The antibody Fv studied here covers a surface of a 4-oxalocrotonate tautomerase-like domain-containing protein formed by two separate stretches of sequence. Each is part loop and part helix, and together they mix charged side chains with hydrophobic patches.

Target sequence: MPMLDAYIPAGALAADVERSLISELTELLLRHEGADPTDERARAIAWVFLHRPAEVFVAGEITDQPRYRFVASVPEGQFTDARRAALVADVTSAVLRAENGAYPADPNRVWVFTNEIPDGTWGGAGRINTLADIVGYVTGDPDVGRAYAEKTLSARRAVPA

Starting Fv: VH: EVQLVESGGGLVQPGGSLRLSCAASGFTLDDYTMHWVRQAPGKGLEWVAYIFIDLDLVSYADSVKGRFTISADTSKNTAYLQMNSLRAEDTAVYYCARQGYEFYKYFDYWGQGTLVTVSS VL: DIQMTQSPSSLSASVGDRVTITCRASQSIWNYLAWYQQKPGKAPKLLIYSKSYLQSGVPSRFSGSRSGTDFTLTISSLQPEDFATYYCQQYFTNPYTFGQGTKVEIK

A model of the two together, with the target as the first chain:
């Protein structure tokens, strides 16, 4: 169940290019949380919310170049340091490519946040969905869901503070 | 190149035991889920068991639960099927098969199979 | 368990014919369906996964489609090497189940 809040200023990208970008971002979210981006059940629970900031201020002033903000939310354990770095790099590259030279290619204009939602705290369909529930649903195998969640969450919690 | 080679089939009496082996080459067994699928003479395909090594998870078809045990030895890159309390209806060619993606249970590579005959 | 019903059980066709084989699921399985080809004395070979994606090395004359719970394997122009038995398989939920098979014989 990856979710992305995408903040893209109105007019920064051509409409058809933006739709293609959102499709690419959906696949990047799935890939970098460890899911197959072509899997139908995984795609059905991968959501992107497109937001239009009314204005964006840089150093307290209106900017002449667009700024982009992306907030990713995935279940606990789905991001590693490597997955976070890869997602940040790939989202940044995809956005600059989508600009198609309308602005100087400057990665500083793209910020990406990689959040995990604590297991037992993600509500959907009127109930709590655990990592075990989500993986059991996507794979069609509750035993895989439970085993995956146990291993993933145990490994995360075994790291000393 | 990916190869799967089954061995250990043969003729056995009802109530007997056999251990099948599936030697893998061209890939590392512990990166994949491995399956056993059987085909009775002149019949269709029936899934038997899988081992998901990374998750330390095994699963069995209801028809073999409690009688068959799937395992793997990653140092030998080999999966095994221990078959106990064999019945006439277990007579089949047994294939080992590799799962195509980590979680998707279709089979991209198969061995050539080993025949198990359970007969008095 | 999800039952997969194939039809026909067998068919005879000539080289160059368009051949269709149907597989019906007892419930919705979305696109979690694979097709296998098995020649006599040989192991099954994956042809198609996820309803319609061709496995690497499979000729483009093979295609897959879905209408509701009915899945179709099509061979657009039958070749001599396509003489085989074809199986569908659902992988939507455990246990994974196969159709009974369709034997394609060349006249």

None of these antibodies has been made or assayed, and all structures and binding effects are computed. Numbering runs sequentially along each chain. Antibody residues are marked VH or VL, and unmarked residues belong to the target.

At the start, CDR-L1 covers D39, E40 and R41, while CDR-L3 reaches R41, G140 and D141. CDR-H2 lies along the helix from D143 to K151, and CDR-H3 touches both stretches. Each variant is built on the incumbent, the best design so far, and compared with it.

## Variant 1: VL N94F

Judged against the starting design, VL N94F confers improved predicted binding. The CDR-L3 asparagine hydrogen-bonds to D141, whereas phenylalanine rests against that residue and keeps the backbone hydrogen bond to G140. VL Y96 gains a hydrogen bond to the T139 backbone, and VL T93 loses its bond to G140. The ring may cover this loop better than a small amide does. This variant becomes the incumbent.

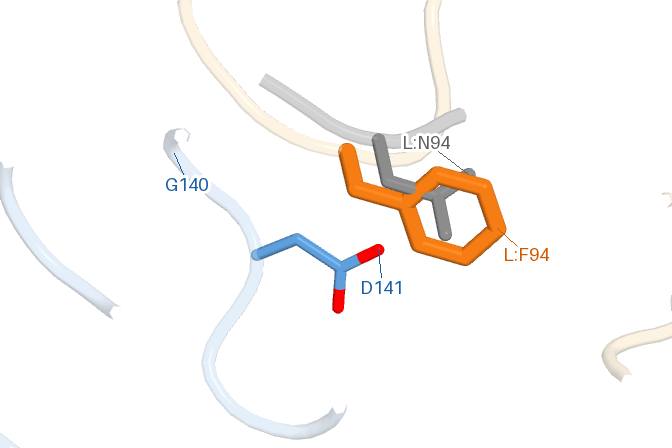
VL N94F beside G140 and D141, with the old side chain gray, the new one orange and target residues blue. Dashes in these pictures mark polar contacts in a single prediction; the description keeps to bonds found in a majority of the models.

## Variant 2: VL W30L, Y32E and F94G

The variant with VL W30L, Y32E and F94G is judged far worse than the incumbent in predicted binding. It cannot be placed reliably, so its contacts are unknown. It removes aromatic rings that cover E40, R41, A44 and D141, and may bring a negative charge close to D39 and E40. Any of these changes could contribute.

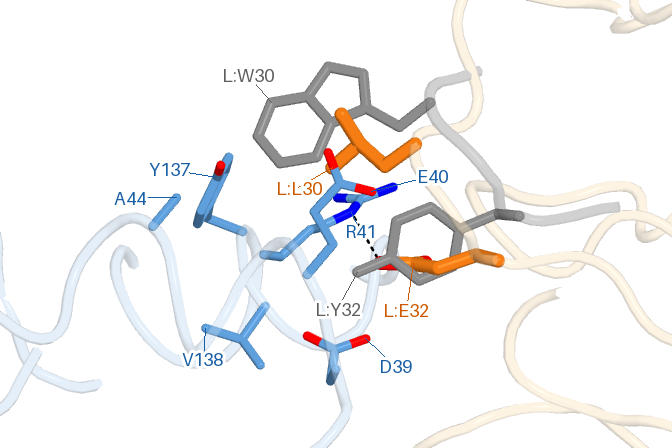
VL Y32E and W30L with D39, E40, R41 and A44.

## Variant 3: VH D54Y, F103L and K105I

With VH D54Y, F103L and K105I, the interface is predicted to bind far worse. Again, no trustworthy arrangement emerges. Tyrosine cannot reproduce the salt bridge from VH D54 to K151. In the incumbent, VH F103 only grazes T139 and VH K105 has no persistent target contact, but neither substitution can be cleared on that basis.

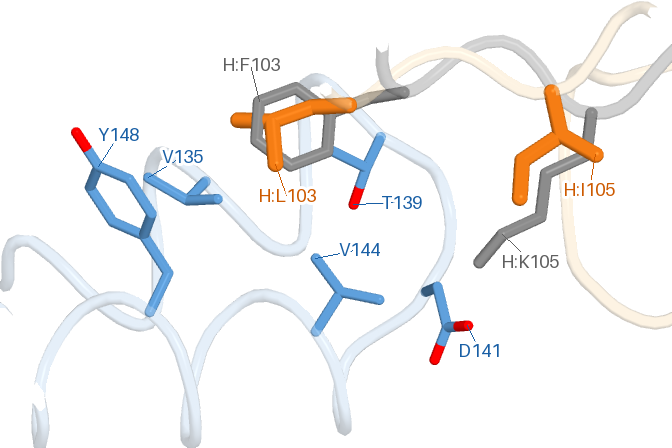
VH F103L and K105I near V135, T139, D141, V144 and Y148.

## Variant 4: VH K105L

For VH K105L alone, the predicted result is a large loss in binding relative to the incumbent. The complex is too uncertain to interpret, and the lysine's lack of lasting contacts leaves the loss unexplained. It may shape CDR-H3 or offer useful positive charge near an acidic surface. Losing this lysine could also account for variant 3.

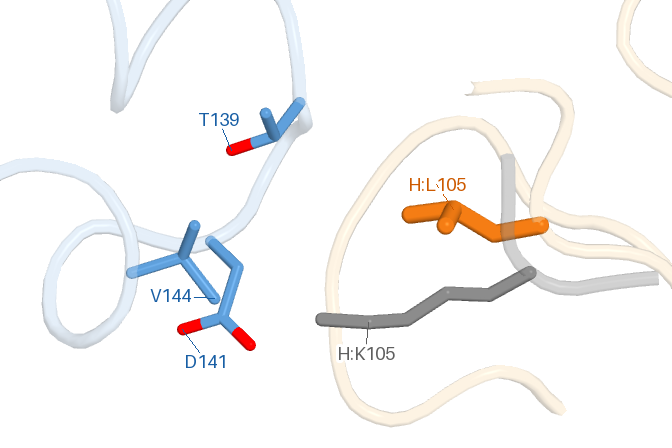
VH K105L, laid onto the earlier design's pose, near T139, D141 and V144.

## Variant 5: VH F103L and VL Y32N

The complex carrying VH F103L and VL Y32N is predicted to bind more tightly than the incumbent. VH L103 touches Y148 and forms a backbone hydrogen bond with G34. VL N32 keeps a hydrogen bond to D39 but gives up the tyrosine's contacts with E40 and R41. Nearby, VL N31 trades its bond to the E40 side chain for bonds to the T38 and E40 backbone.

Smaller side chains may let the loops settle differently, though this comparison cannot divide the credit. Both substitutions are carried forward.

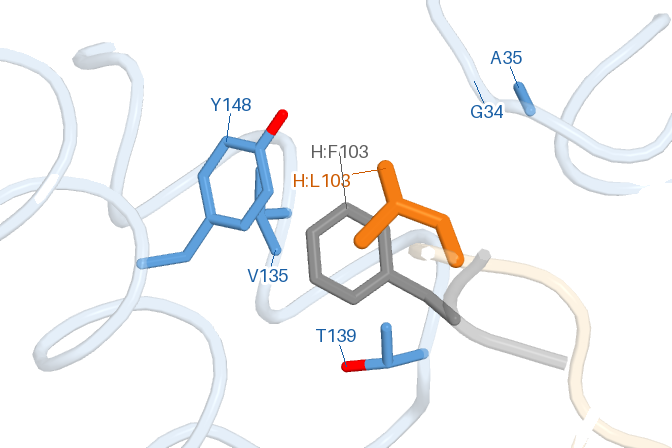
VH F103L with G34, A35, V135, T139 and Y148, with the old binder laid onto the new pose.

## Variant 6: VL W30L

Against the incumbent, VL W30L confers essentially no change in predicted binding. Leucine still lies against E40 and R41 but does not reach A44, which suggests that the extra reach of tryptophan adds little. The incumbent stays.

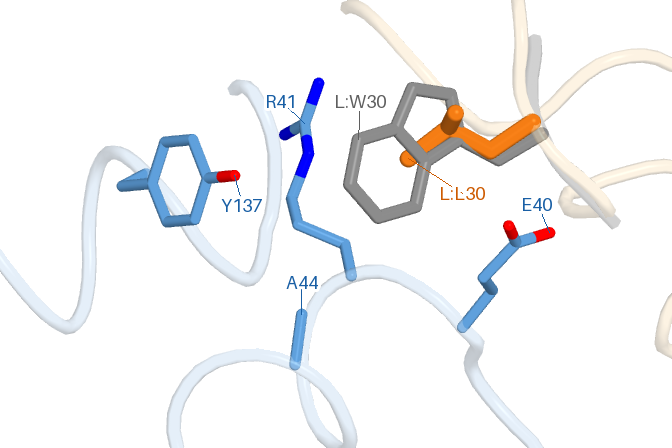
VL W30L beside E40, R41 and A44.

## Variant 7: VH L57V and L103F

Predicted binding for the VH L57V and L103F variant is judged far worse. No dependable model of the complex results. Valine shortens a side chain that covers D143 and V144, while phenylalanine adds bulk where leucine meets G34 and Y148. Their effects cannot be separated here.

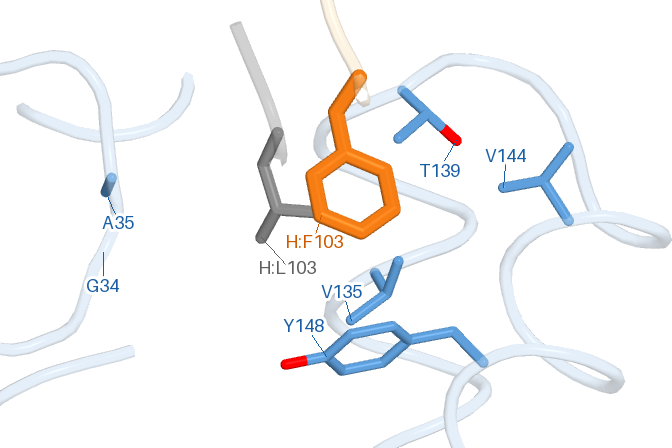
VH L103F among G34, A35, V135, T139, V144 and Y148.

## Variant 8: VH L57V, E102L and L103F

With VH L57V, E102L and L103F, the interface is expected to bind worse than the incumbent's. VH L102 gives up the glutamate's contact with G34 and salt bridge to R83 to meet V135, T139 and Y148. VH F103 nestles among G34, A35, V135, V138 and T139. However, VH V57 only brushes the helix, and VL F94 and Y96 lose their bonds to the G140 and T139 backbone.

The loss is milder than in variant 7, which differs only in lacking VH E102L, so that substitution appears helpful.

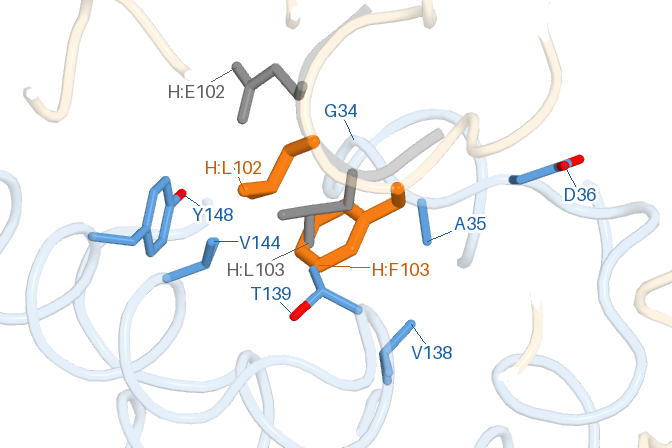
VH L103F and E102L with G34, A35, V138, T139 and Y148.

## Variant 9: VH L103F and VL W30L

For VH L103F with VL W30L, the predicted result is approximate parity with the incumbent. VH F103 keeps the G34 backbone bond and the Y148 contact, adding V135 and T139, while VL L30 behaves as before. The incumbent stays.

Since either residue serves at VH 103, VL Y32N probably drove the gain in variant 5, and suspicion for variant 7 shifts toward VH L57V.

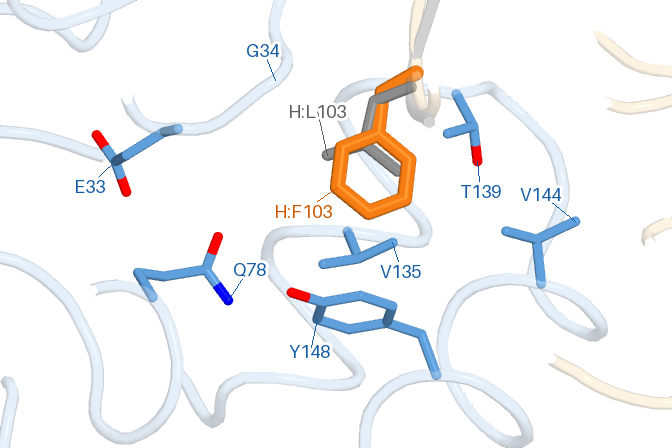
VH L103F near G34, V135, T139 and Y148.

## Variant 10: VL W30L and F94P

The complex carrying VL W30L and F94P is predicted to bind far less tightly than the incumbent. Proline still touches D141, but it has no backbone NH to donate, and the hydrogen bond with G140 disappears. So do the bond from VL Y96 to T139 and a salt bridge that VH K105 makes with D39 in this incumbent. VL W30L was neutral alone, making proline the likely cause.

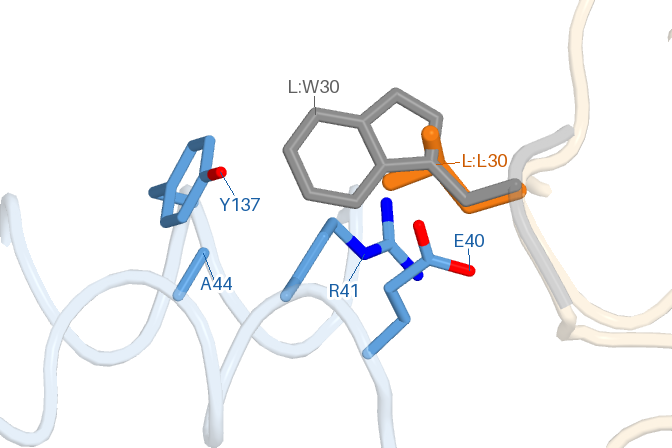
VL W30L with E40, R41, A44 and Y137.

## Variant 11: VH E102L and L103F, VL W30L

Judged against the incumbent, VH E102L and L103F with VL W30L confer improved predicted binding. VH L102 leaves G34 and R83 for Y148, and VH F103 sits among G34, A35, V135, V138 and T139. VH F52 gains contact with V144, while VL L30 still covers E40 and R41.

Only VH E102L distinguishes this design from variant 9, so it earns the credit in this background. Hydrophobic contact beside Y148 appears to be worth more than the lost salt bridge. All three substitutions enter the new incumbent.

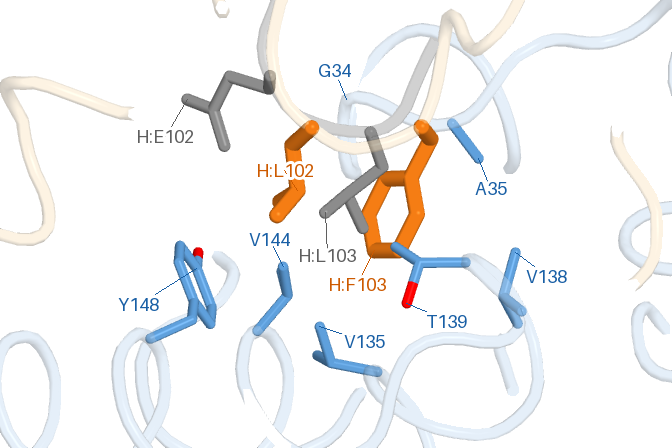
VH L103F and E102L among G34, A35, V135, V138, T139 and Y148.

## Variant 12: VH L57V and Y106R

The VH L57V and Y106R variant is judged worse in predicted binding. Arginine forms a salt bridge with D36, which the tyrosine hardly reaches, but valine keeps only D143 and loses V144. VL F94 and Y96 also lose their bonds to the target backbone. Those same bonds vanished in variant 8, hinting that the shared valine disturbs the fit beyond its own site.

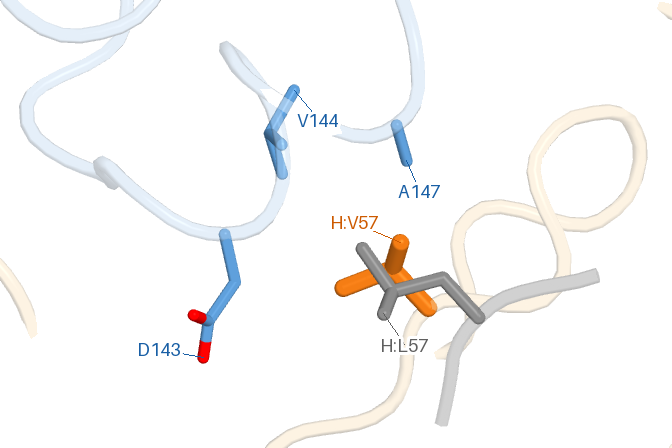
VH L57V beside D143, V144 and A147.

## Variant 13: VL Y91T

With VL Y91T, the interface is predicted to bind worse. Both residues make only marginal contact with T139, so the visible changes lie elsewhere: VH F52 leaves V144, VH F103 leaves G34, and VL N32 loses its hydrogen bond to D39. The tyrosine may support the surrounding loops from within the antibody.

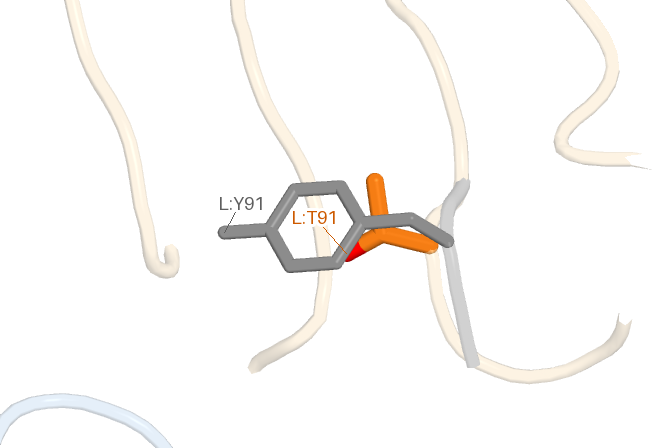
VL Y91T, with no target residue close enough to be drawn.

## Variant 14: VL F94P

For VL F94P alone, the predicted result is a loss in binding relative to the incumbent. As in variant 10, contact with D141 survives, but the G140 backbone bond and the bond from VL Y96 to T139 do not. New hydrogen bonds from VL T93 to G140 and VL N32 to R41 apparently fail to compensate.

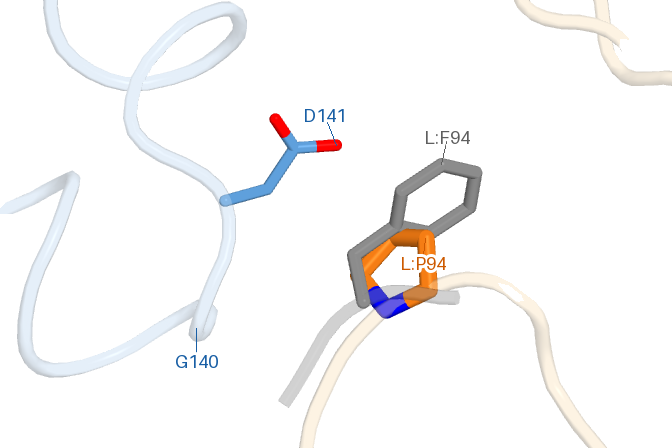
VL F94P beside G140 and D141.

## Variant 15: VH F52V, L57V and Y106R

The complex carrying VH F52V, L57V and Y106R is expected to bind less tightly than the incumbent. VH V52 scarcely reaches V144, which the phenylalanine covers, although VH V57 retains D143 and V144 this time. VH R106 again pairs with D36, and VL F94 and Y96 again lose their bonds to the target backbone. The outcome resembles variant 12, so no separate cost can be assigned to VH F52V.

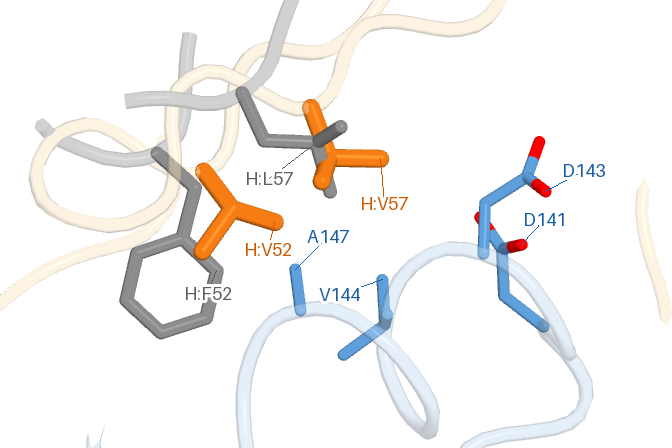
VH L57V and F52V with D141, D143, V144 and A147.

## Variant 16: VL Y91L

Against the incumbent, VL Y91L confers greatly diminished predicted binding. The faint contact with T139 fades, VH F52 and F103 again lose V144 and G34, and VH L57 loses D143. Neither polar threonine nor hydrophobic leucine replaces this tyrosine, which suggests that its size and shape help organize the binding loops.

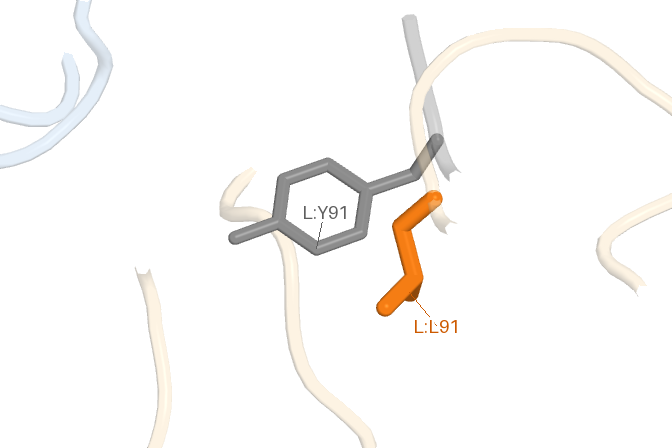
VL Y91L, with no target residue near enough to be shown.

## The final design and the target's preferences

Variant 11 is the best design overall, with far better predicted binding than the start. It carries VH E102L and VL W30L, Y32N and N94F, with VH 103 back at its original phenylalanine.

Final Fv: VH: EVQLVESGGGLVQPGGSLRLSCAASGFTLDDYTMHWVRQAPGKGLEWVAYIFIDLDLVSYADSVKGRFTISADTSKNTAYLQMNSLRAEDTAVYYCARQGYLFYKYFDYWGQGTLVTVSS VL: DIQMTQSPSSLSASVGDRVTITCRASQSILNNLAWYQQKPGKAPKLLIYSKSYLQSGVPSRFSGSRSGTDFTLTISSLQPEDFATYYCQQYFTFPYTFGQGTKVEIK

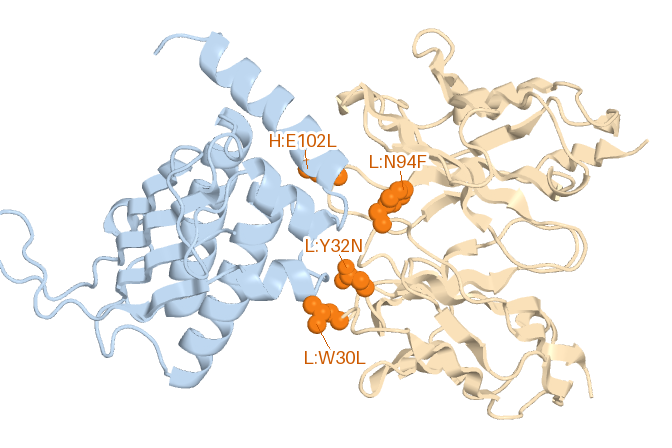
The final complex, with the target pale blue, the binder pale orange and side chains that differ from the start as orange spheres.

The predictions favor hydrophobic side chains against the target's V135 to Y148 region: leucine at VH 102 beside Y148, and phenylalanine at VH 103 against V135, V138 and T139. VH F52, L55 and L57 cover the helix around V144, with VH D54 pairing with K151. At G140 and D141, they favor phenylalanine at VL 94, with its backbone free to hydrogen-bond.

Around T38 to R41, the favored partners are mostly polar. VL N31 bonds to the target backbone, VL N32 and VH K105 engage D39, and VL R66 pairs with E40. At VL 30, leucine and tryptophan serve about equally.

The predictions argue against proline at VL 94, leucine at VH 105, and threonine or leucine at VL 91, even though that tyrosine hardly meets the target. Every variant with VH L57V also fares worse, although it is never tried alone, and an added salt bridge to D36 does not rescue it.